# Antibody Fv variants against a DUF2007 domain-containing protein

The target, a DUF2007 domain-containing protein: MNSKYTRIFSGSFILAQTIENQLKEIGIIPVIKDDSESGRLAGFGSAIQGNQEIYVHADELATAQSIVQKVIGY

The starting Fv, with VH and VL each numbered sequentially: VH: QVQLQESGPGLVKPSQTLSLTCSFSGFSVKNNNNIVGWIRQPSGKGLEWLAYIGVFGNTSYNPSLKSRLTISKDTSKNQVSLKITSVTAADTAVYFCAREKYVSFAYWGQGTLVTVSS VL: DIQMTQSTSSLSASVGDRVTITCRASQRVDKLLAWYQQKPGKAVKLLIPYASKLLSGVPSRFSGSGSGTDYTLTISSLQQEDFATYFCQQNFSLPLTFGQGTKLEIK

A model of the two together, with the target as the first chain:
Amino acid sequence: MNSKYTRIFSGSFILAQTIENQLKEIGIIPVIKDDSESGRLAGFGSAIQGNQEIYVHADELATAQSIVQKVIGY
Amino acid sequence: QVQLQESGPGLVKPSQTLSLTCSFSGFSVKNNNNIVGWIRQPSGKGLEWLAYIGVFGNTSYNPSLKSRLTISKDTSKNQVSLKITSVTAADTAVYFCAREKYVSFAYWGQGTLVTVSS
Amino acid sequence: DIQMTQSTSSLSASVGDRVTITCRASQRVDKLLAWYQQKPGKAVKLLIPYASKLLSGVPSRFSGSGSGTDYTLTISSLQQEDFATYFCQQNFSLPLTFGQGTKLEIK
């Protein structure tokens, strides 16, 4: 991750999908990282997603943080 | 086509509970939903946000009315409901439901008039 | 709470005029600002989300601009169907708040 990107969220796959969708609707393209070892260990039957991290460019930080807060209820 | 329709009682007496329902077509409140909210407008006046309910049932309320408001969703009926307790004449307004897209209220119902009168 | 102020409550103009409606937030809203059009007997219509985003189905004569606390809606050549009330709304911080509205009337 280059130095201009800041993490705005770390948490569940479902919450991360919601945040990503809302950001994309207004033209903000985040970087998503799946930070879980369990996602690489095939054999659990259904898809297993680990902890999701969302990064945005520093120029978009305040806007993106507001969206995260509204989605997760801070 | 995304469509929302409010349903309400028309007339409510003071001190009673106002119950409103928003029905949807063209999307599901269960899957991949954006925020659904309620907004009201007294006659000849501006718009006031009341509440919203998110994908996971998380709720937010306008603090000026919070103790009187309850928003809920019924995924089996594809509906969102709002209750306002202890109504007064100040609650007379057109009530709108709306669905969020573009981090804005993109789809609105036509509104339903509720009059609070003795 | 963030107060949204539309300093002009009523504005008279003629068909063909360029019209600008302003909206000021009491705190920064970082382009999480929307413009809505309301006509009597009609559903409220979203015109411009995210301060300036162009939506399909909205006539190109409508545009939005601004950043921080100061935002404008511009109609480049006013048409008969544009006479309506216009509201701004911030989506940056709870509670969500609207401007008081600007009624655009025919001169």

All structures and binding effects described here are computed predictions, not experimental measurements.

## Step 1: VH Val103Leu

VH Val103, in CDR-H3, rests against target Gln22, Ile26 and Ile67. With leucine in its place, the complex is predicted to form far less readily. No reliable pose emerges, perhaps because the longer side chain crowds the target's helices. The starting design remains the baseline.

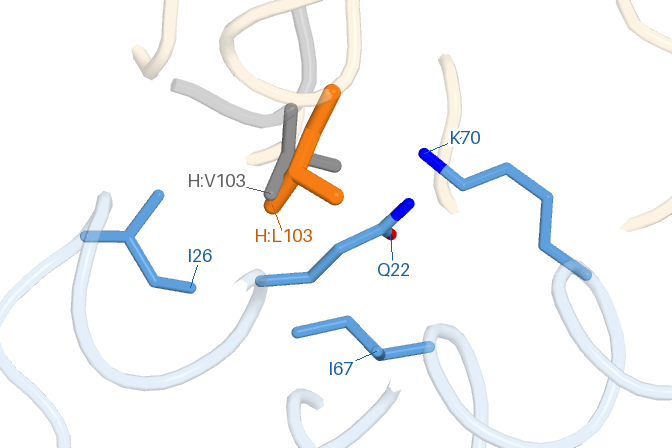
VH Val103Leu beside target Gln22, Ile26, Ile67 and Lys70, with the old side chain gray, the new one orange and the target residues blue. Throughout, dashed lines are the polar contacts of just the one model drawn; the text counts only contacts that most of the models share.

## Step 2: VH Val103Asn

Asparagine offers the same three target residues a polar side chain close to valine in size. Taken on its own, it is expected to disfavor binding. The modelled pose is uncertain, but burying an amide against two isoleucines would plausibly cost hydrogen bonds to water. Valine stays.

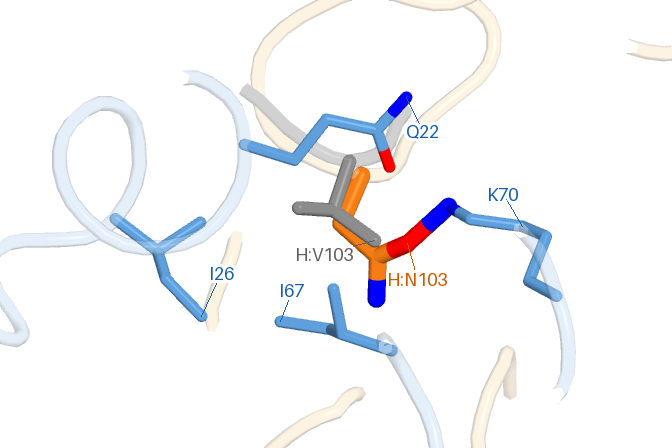
VH Val103Asn with target Gln22, Ile26, Ile67 and Lys70.

## Step 3: VL Asp30Gly

VL Asp30, in CDR-L1, hydrogen-bonds through its backbone to target Thr63. Introducing glycine is predicted to raise binding, and the mutation enters the baseline. The backbone bond survives, although VL Tyr50 loses its contact with that threonine. With no new contact to explain the gain, removal of the charge or greater backbone freedom may be responsible.

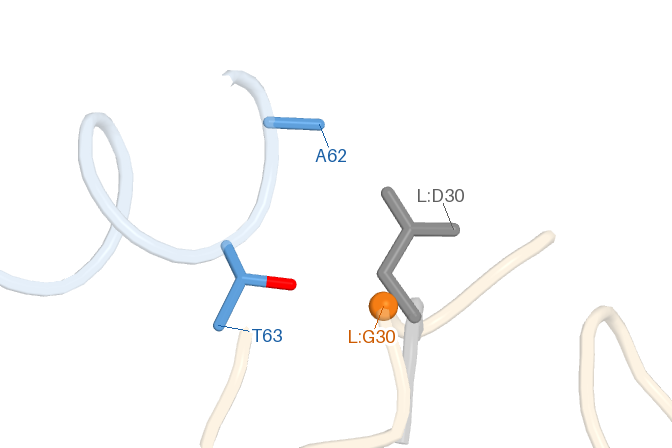
VL Asp30Gly near target Ala62 and Thr63.

## Step 4: VH Val103Phe

Phenylalanine puts an aromatic ring where VH Val103 meets target Gln22, Ile26 and Ile67. The computed verdict is much worse binding. The variant finds no dependable pose, suggesting that hydrophobicity cannot compensate for excess bulk here. The baseline is unchanged.

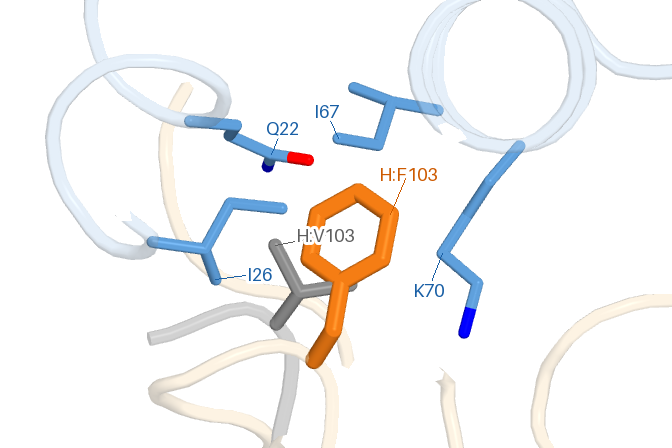
VH Val103Phe with target Gln22, Ile26, Ile67 and Lys70.

## Step 5: VL Leu55Val

VL Leu55 lies in CDR-L2 but has no persistent contact with the target. For the valine variant, predicted affinity holds about steady. Valine makes no lasting contact either, which probably explains the indifference. Leucine is retained.

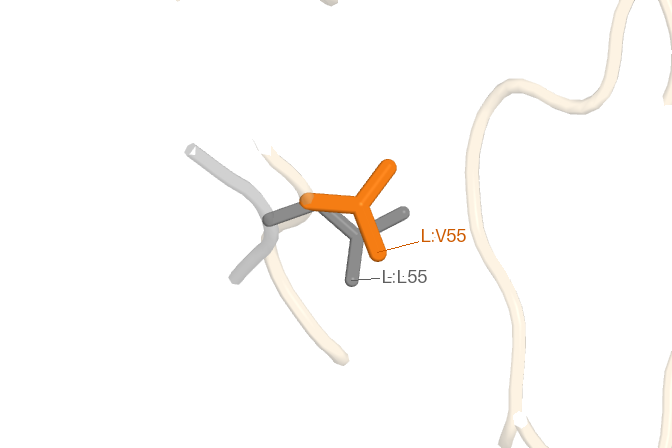
VL Leu55Val, with no target residue near enough to be drawn.

## Step 6: VL Leu96Phe

VL Leu96, in CDR-L3, does not consistently reach the target. The phenylalanine variant is predicted to bind more tightly than the baseline and replaces it. The ring only grazes target Lys70, while VL Asn91 loses its hydrogen bond to that lysine. These contacts hardly explain the gain; better packing among the binder's own loops is one possibility.

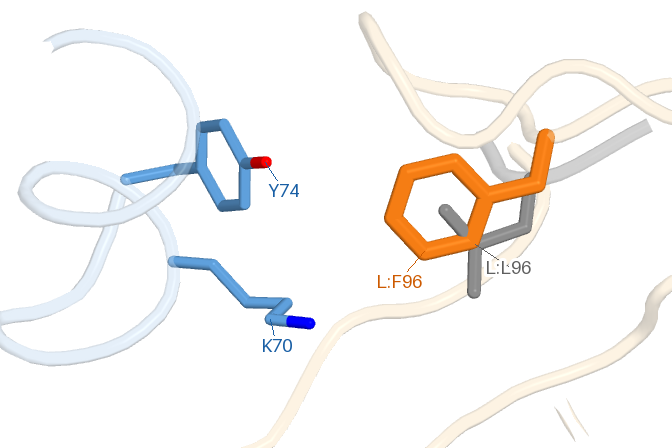
VL Leu96Phe near target Lys70 and Tyr74.

## Step 7: VL Tyr50Ile

In the current baseline, VL Tyr50 of CDR-L2 lies against both Ile26 and Thr63 of the target. If it becomes isoleucine, the complex is expected to form far less readily. No trustworthy pose results, and a shorter, branched side chain may be unable to span the two helical residues as the ring does. Tyrosine stays.

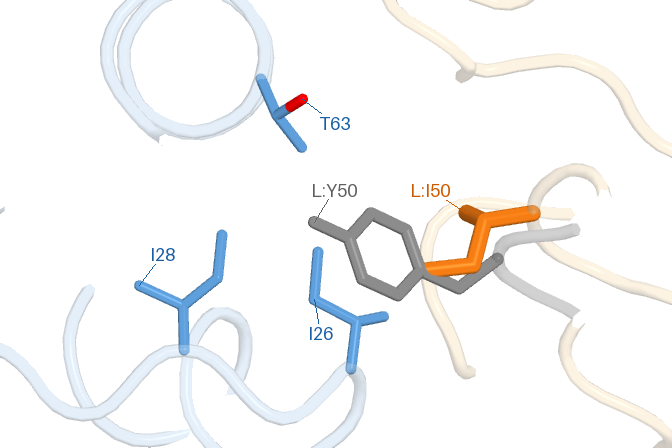
VL Tyr50Ile with target Ile26, Ile28 and Thr63.

## Step 8: VL Lys53Tyr

VL Lys53, in CDR-L2, donates a hydrogen bond to the backbone of target Glu25. By itself, tyrosine appears in the model to disfavor binding strongly, so lysine is kept. The bound arrangement is uncertain, but a rigid ring probably cannot place a donor where the flexible lysine does.

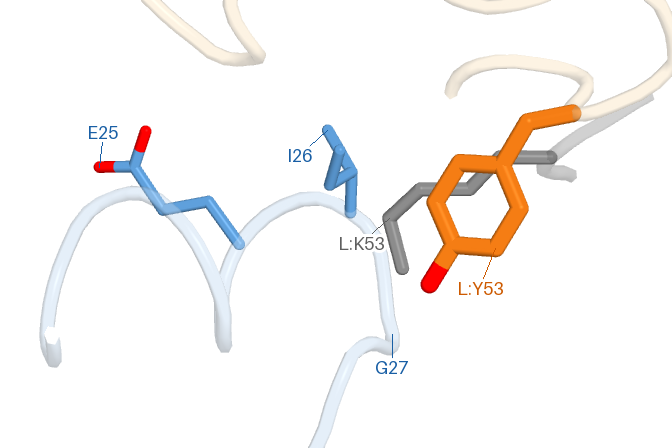
VL Lys53Tyr near target Glu25, Ile26 and Gly27.

## Step 9: VL Phe92Trp

VL Phe92, in CDR-L3, covers target Ala62 and Ser66, and its backbone hydrogen-bonds to the serine. Introducing tryptophan is predicted to lower binding sharply. No convincing pose remains. Small target residues allow a close approach, which the larger indole may obstruct. Phenylalanine is retained.

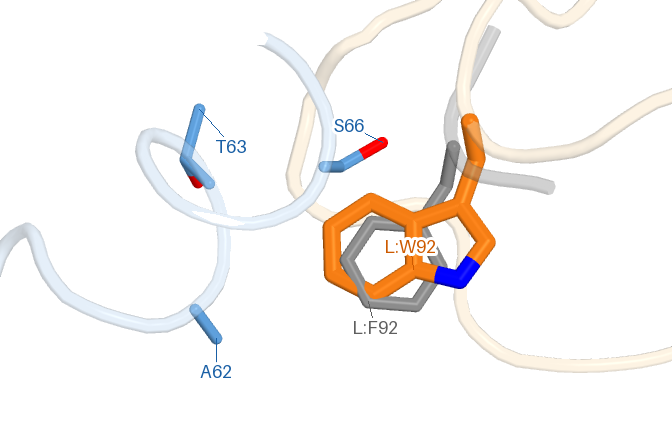
VL Phe92Trp with target Ala62, Thr63 and Ser66.

## Step 10: VH Val103Ile

VH Val103 now contacts target Ile26 and Ile67; isoleucine keeps its β-branching and adds one carbon. Computed binding is greatly worsened, and valine stays. That so conservative a mutation leaves no reliable pose suggests a site with almost no spare room, consistent with the leucine and phenylalanine results.

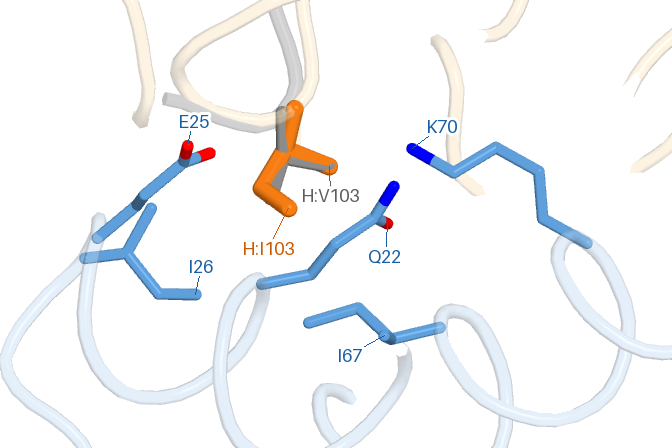
VH Val103Ile among target Gln22, Glu25, Ile26, Ile67 and Lys70.

## Step 11: VL Leu32Phe

VL Leu32, in CDR-L1, sits against target Thr63. For the phenylalanine variant, predicted affinity declines steeply. Its contacts cannot be assigned with confidence, but a broad, rigid ring may fit poorly where VL Gly30 and VL Tyr50 also approach the threonine. The baseline stands.

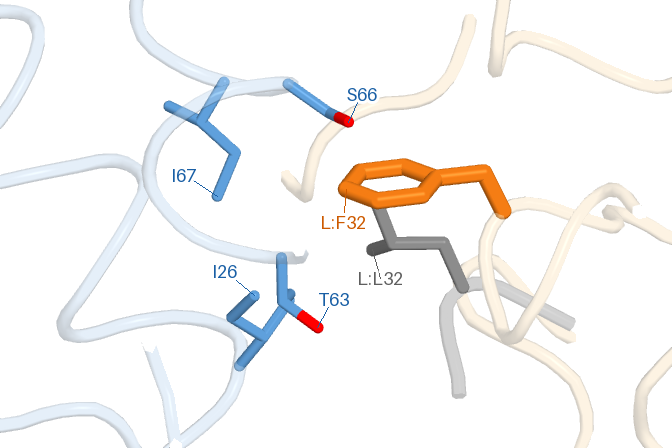
VL Leu32Phe with target Ile26, Thr63, Ser66 and Ile67.

## Step 12: VH Ile35Trp

VH Ile35, in CDR-H1, touches target Lys70. The tryptophan variant is modelled as roughly on par with the baseline and is not adopted.

Tryptophan keeps the lysine contact, and backbone hydrogen bonds form from VH Asn33 to target Gln22 and from VL Asn91 to target Lys70. However, that lysine loses its packing with VH Tyr52 and its salt bridge with VH Glu100, which now lies near the like-charged target Glu25. The gains and losses plausibly cancel.

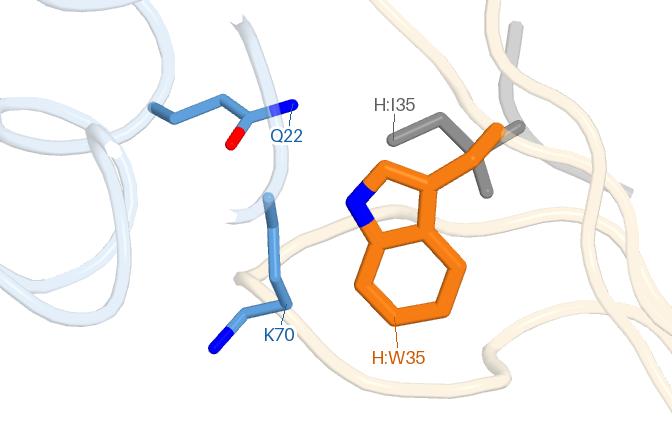
VH Ile35Trp near target Gln22 and Lys70.

## Step 13: VL Lys53Val

Valine removes the amine through which VL Lys53 bonds to the backbone of target Glu25. With this mutation, the complex is predicted to form much less readily, and lysine remains. The pose is unresolved. Since both a small aliphatic residue and a large aromatic one fare badly, lysine's reach and charge probably matter.

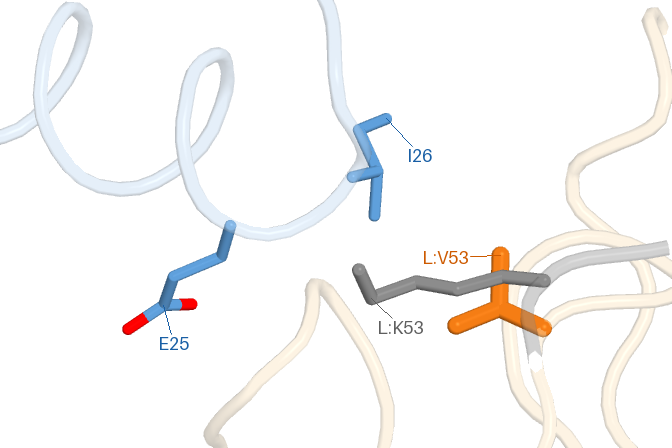
VL Lys53Val beside target Glu25 and Ile26.

## Step 14: VH Val55Tyr

VH Val55, in CDR-H2, contacts target Thr18. Taken alone, tyrosine is predicted to favor binding, and it is carried forward. It retains that contact, extends to target Gln22, Lys70 and Val71, and hydrogen-bonds to the glutamine. The likely advantage is a side chain long enough to bridge two helical segments while offering a polar partner.

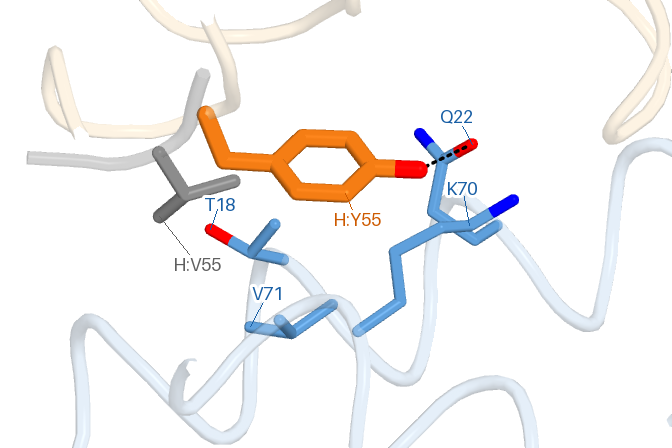
VH Val55Tyr with target Thr18, Gln22, Lys70 and Val71.

## Step 15: VL Leu94Pro

VL Leu94, in CDR-L3, has no stable target contact. Introducing proline is expected to raise binding, and it joins the baseline. Proline settles against Tyr74, the target's last residue. Elsewhere, VH Asn33 gains a hydrogen bond to target Thr18 and VH Asn58 one to the backbone of target Val71, while VH Val103 loses a contact with target Gln22. Ring-to-ring packing and a stiffer loop may both contribute.

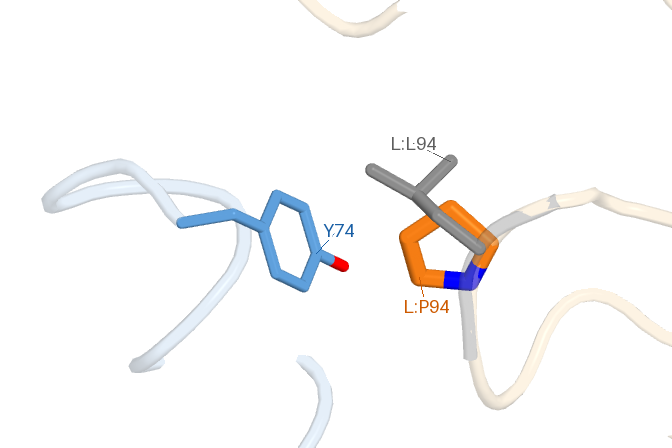
VL Leu94Pro beside target Tyr74.

## Step 16: VH Tyr52Ser

VH Tyr52, in CDR-H2, leans on target Lys70. With serine, computed binding is essentially steady, and the baseline keeps tyrosine. Serine makes no sustained contact, so the ring seems dispensable, perhaps because VH Ile35, Tyr55 and Glu100 already engage the lysine.

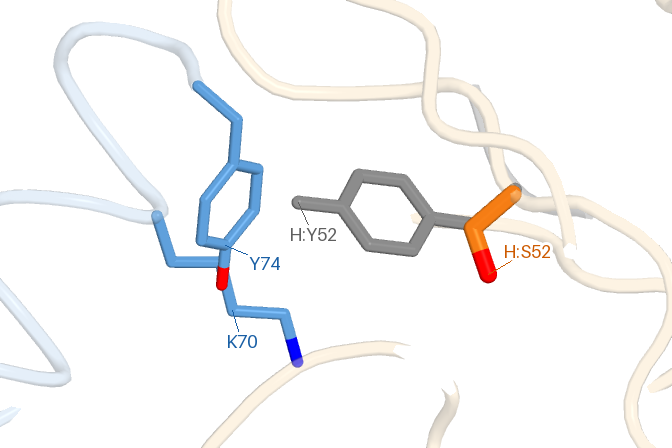
VH Tyr52Ser near target Lys70 and Tyr74.

## Step 17: VL Leu32His

Histidine places a polar ring where VL Leu32 meets target Thr63. The predicted affinity of this variant falls sharply, and leucine stays. As with phenylalanine, no credible pose is found, suggesting that flat rings suit this position poorly whatever their polarity.

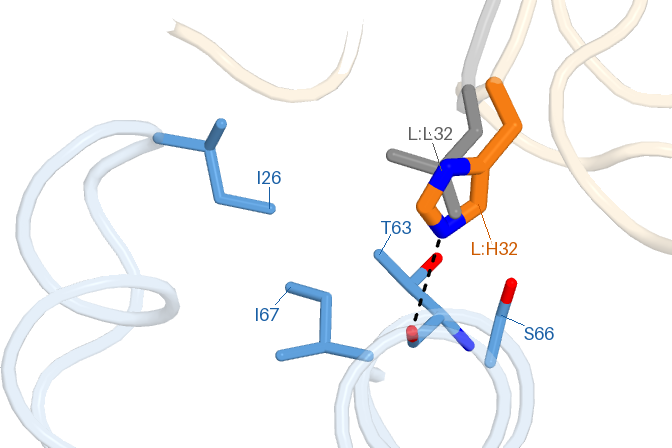
VL Leu32His with target Ile26, Thr63, Ser66 and Ile67.

## VH Val55Tyr + VL Asp30Gly + VL Leu94Pro + VL Leu96Phe

The best design of the series combines these four mutations. It is predicted to bind far better than the start, with a confidently modelled interface.

Its sequence: VH: QVQLQESGPGLVKPSQTLSLTCSFSGFSVKNNNNIVGWIRQPSGKGLEWLAYIGYFGNTSYNPSLKSRLTISKDTSKNQVSLKITSVTAADTAVYFCAREKYVSFAYWGQGTLVTVSS VL: DIQMTQSTSSLSASVGDRVTITCRASQRVGKLLAWYQQKPGKAVKLLIPYASKLLSGVPSRFSGSGSGTDYTLTISSLQQEDFATYFCQQNFSPPFTFGQGTKLEIK

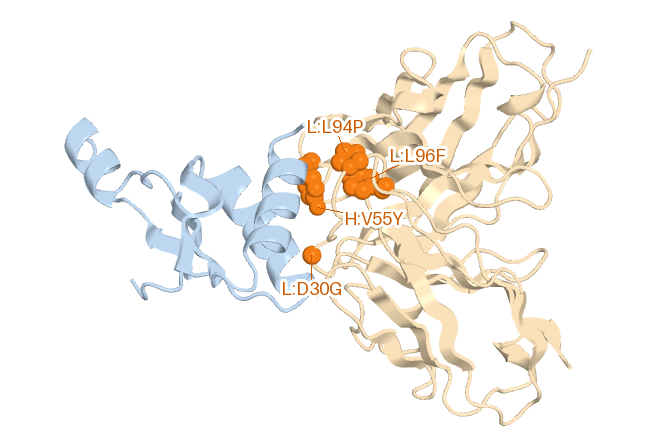
The whole final complex, with the target pale blue, the binder pale orange and the side chains that differ from the start as orange spheres.

## What this target wants from a binder

The predictions favor a close fit around target Ile26, Ile67 and the stretch from Ala62 to Ser66. That means a small nonpolar valine at VH 103, an aliphatic leucine at VL 32, tyrosine at VL 50 and phenylalanine at VL 92. They also favor a long, charged lysine at VL 53, although its bond to target Glu25 is not among the final model's steady contacts.

In that model, VH Phe56 covers target Ile14, Leu15 and Thr18, VH Lys101 and Tyr102 meet target Glu25, and VH Glu100 pairs with target Lys70. No mutation tests these binder positions.

Predicted gains come where the original side chain does little at the interface: a bridging, hydrogen-bonding tyrosine at VH 55, proline at VL 94 and, for less evident reasons, glycine at VL 30 and phenylalanine at VL 96. VH 35, VH 52 and VL 55 each tolerate the one substitution tried.

The predictions argue against extra bulk or a polar amide at VH 103, aromatic rings at VL 32, a larger ring at VL 92, and giving up the ring at VL 50 or the lysine at VL 53.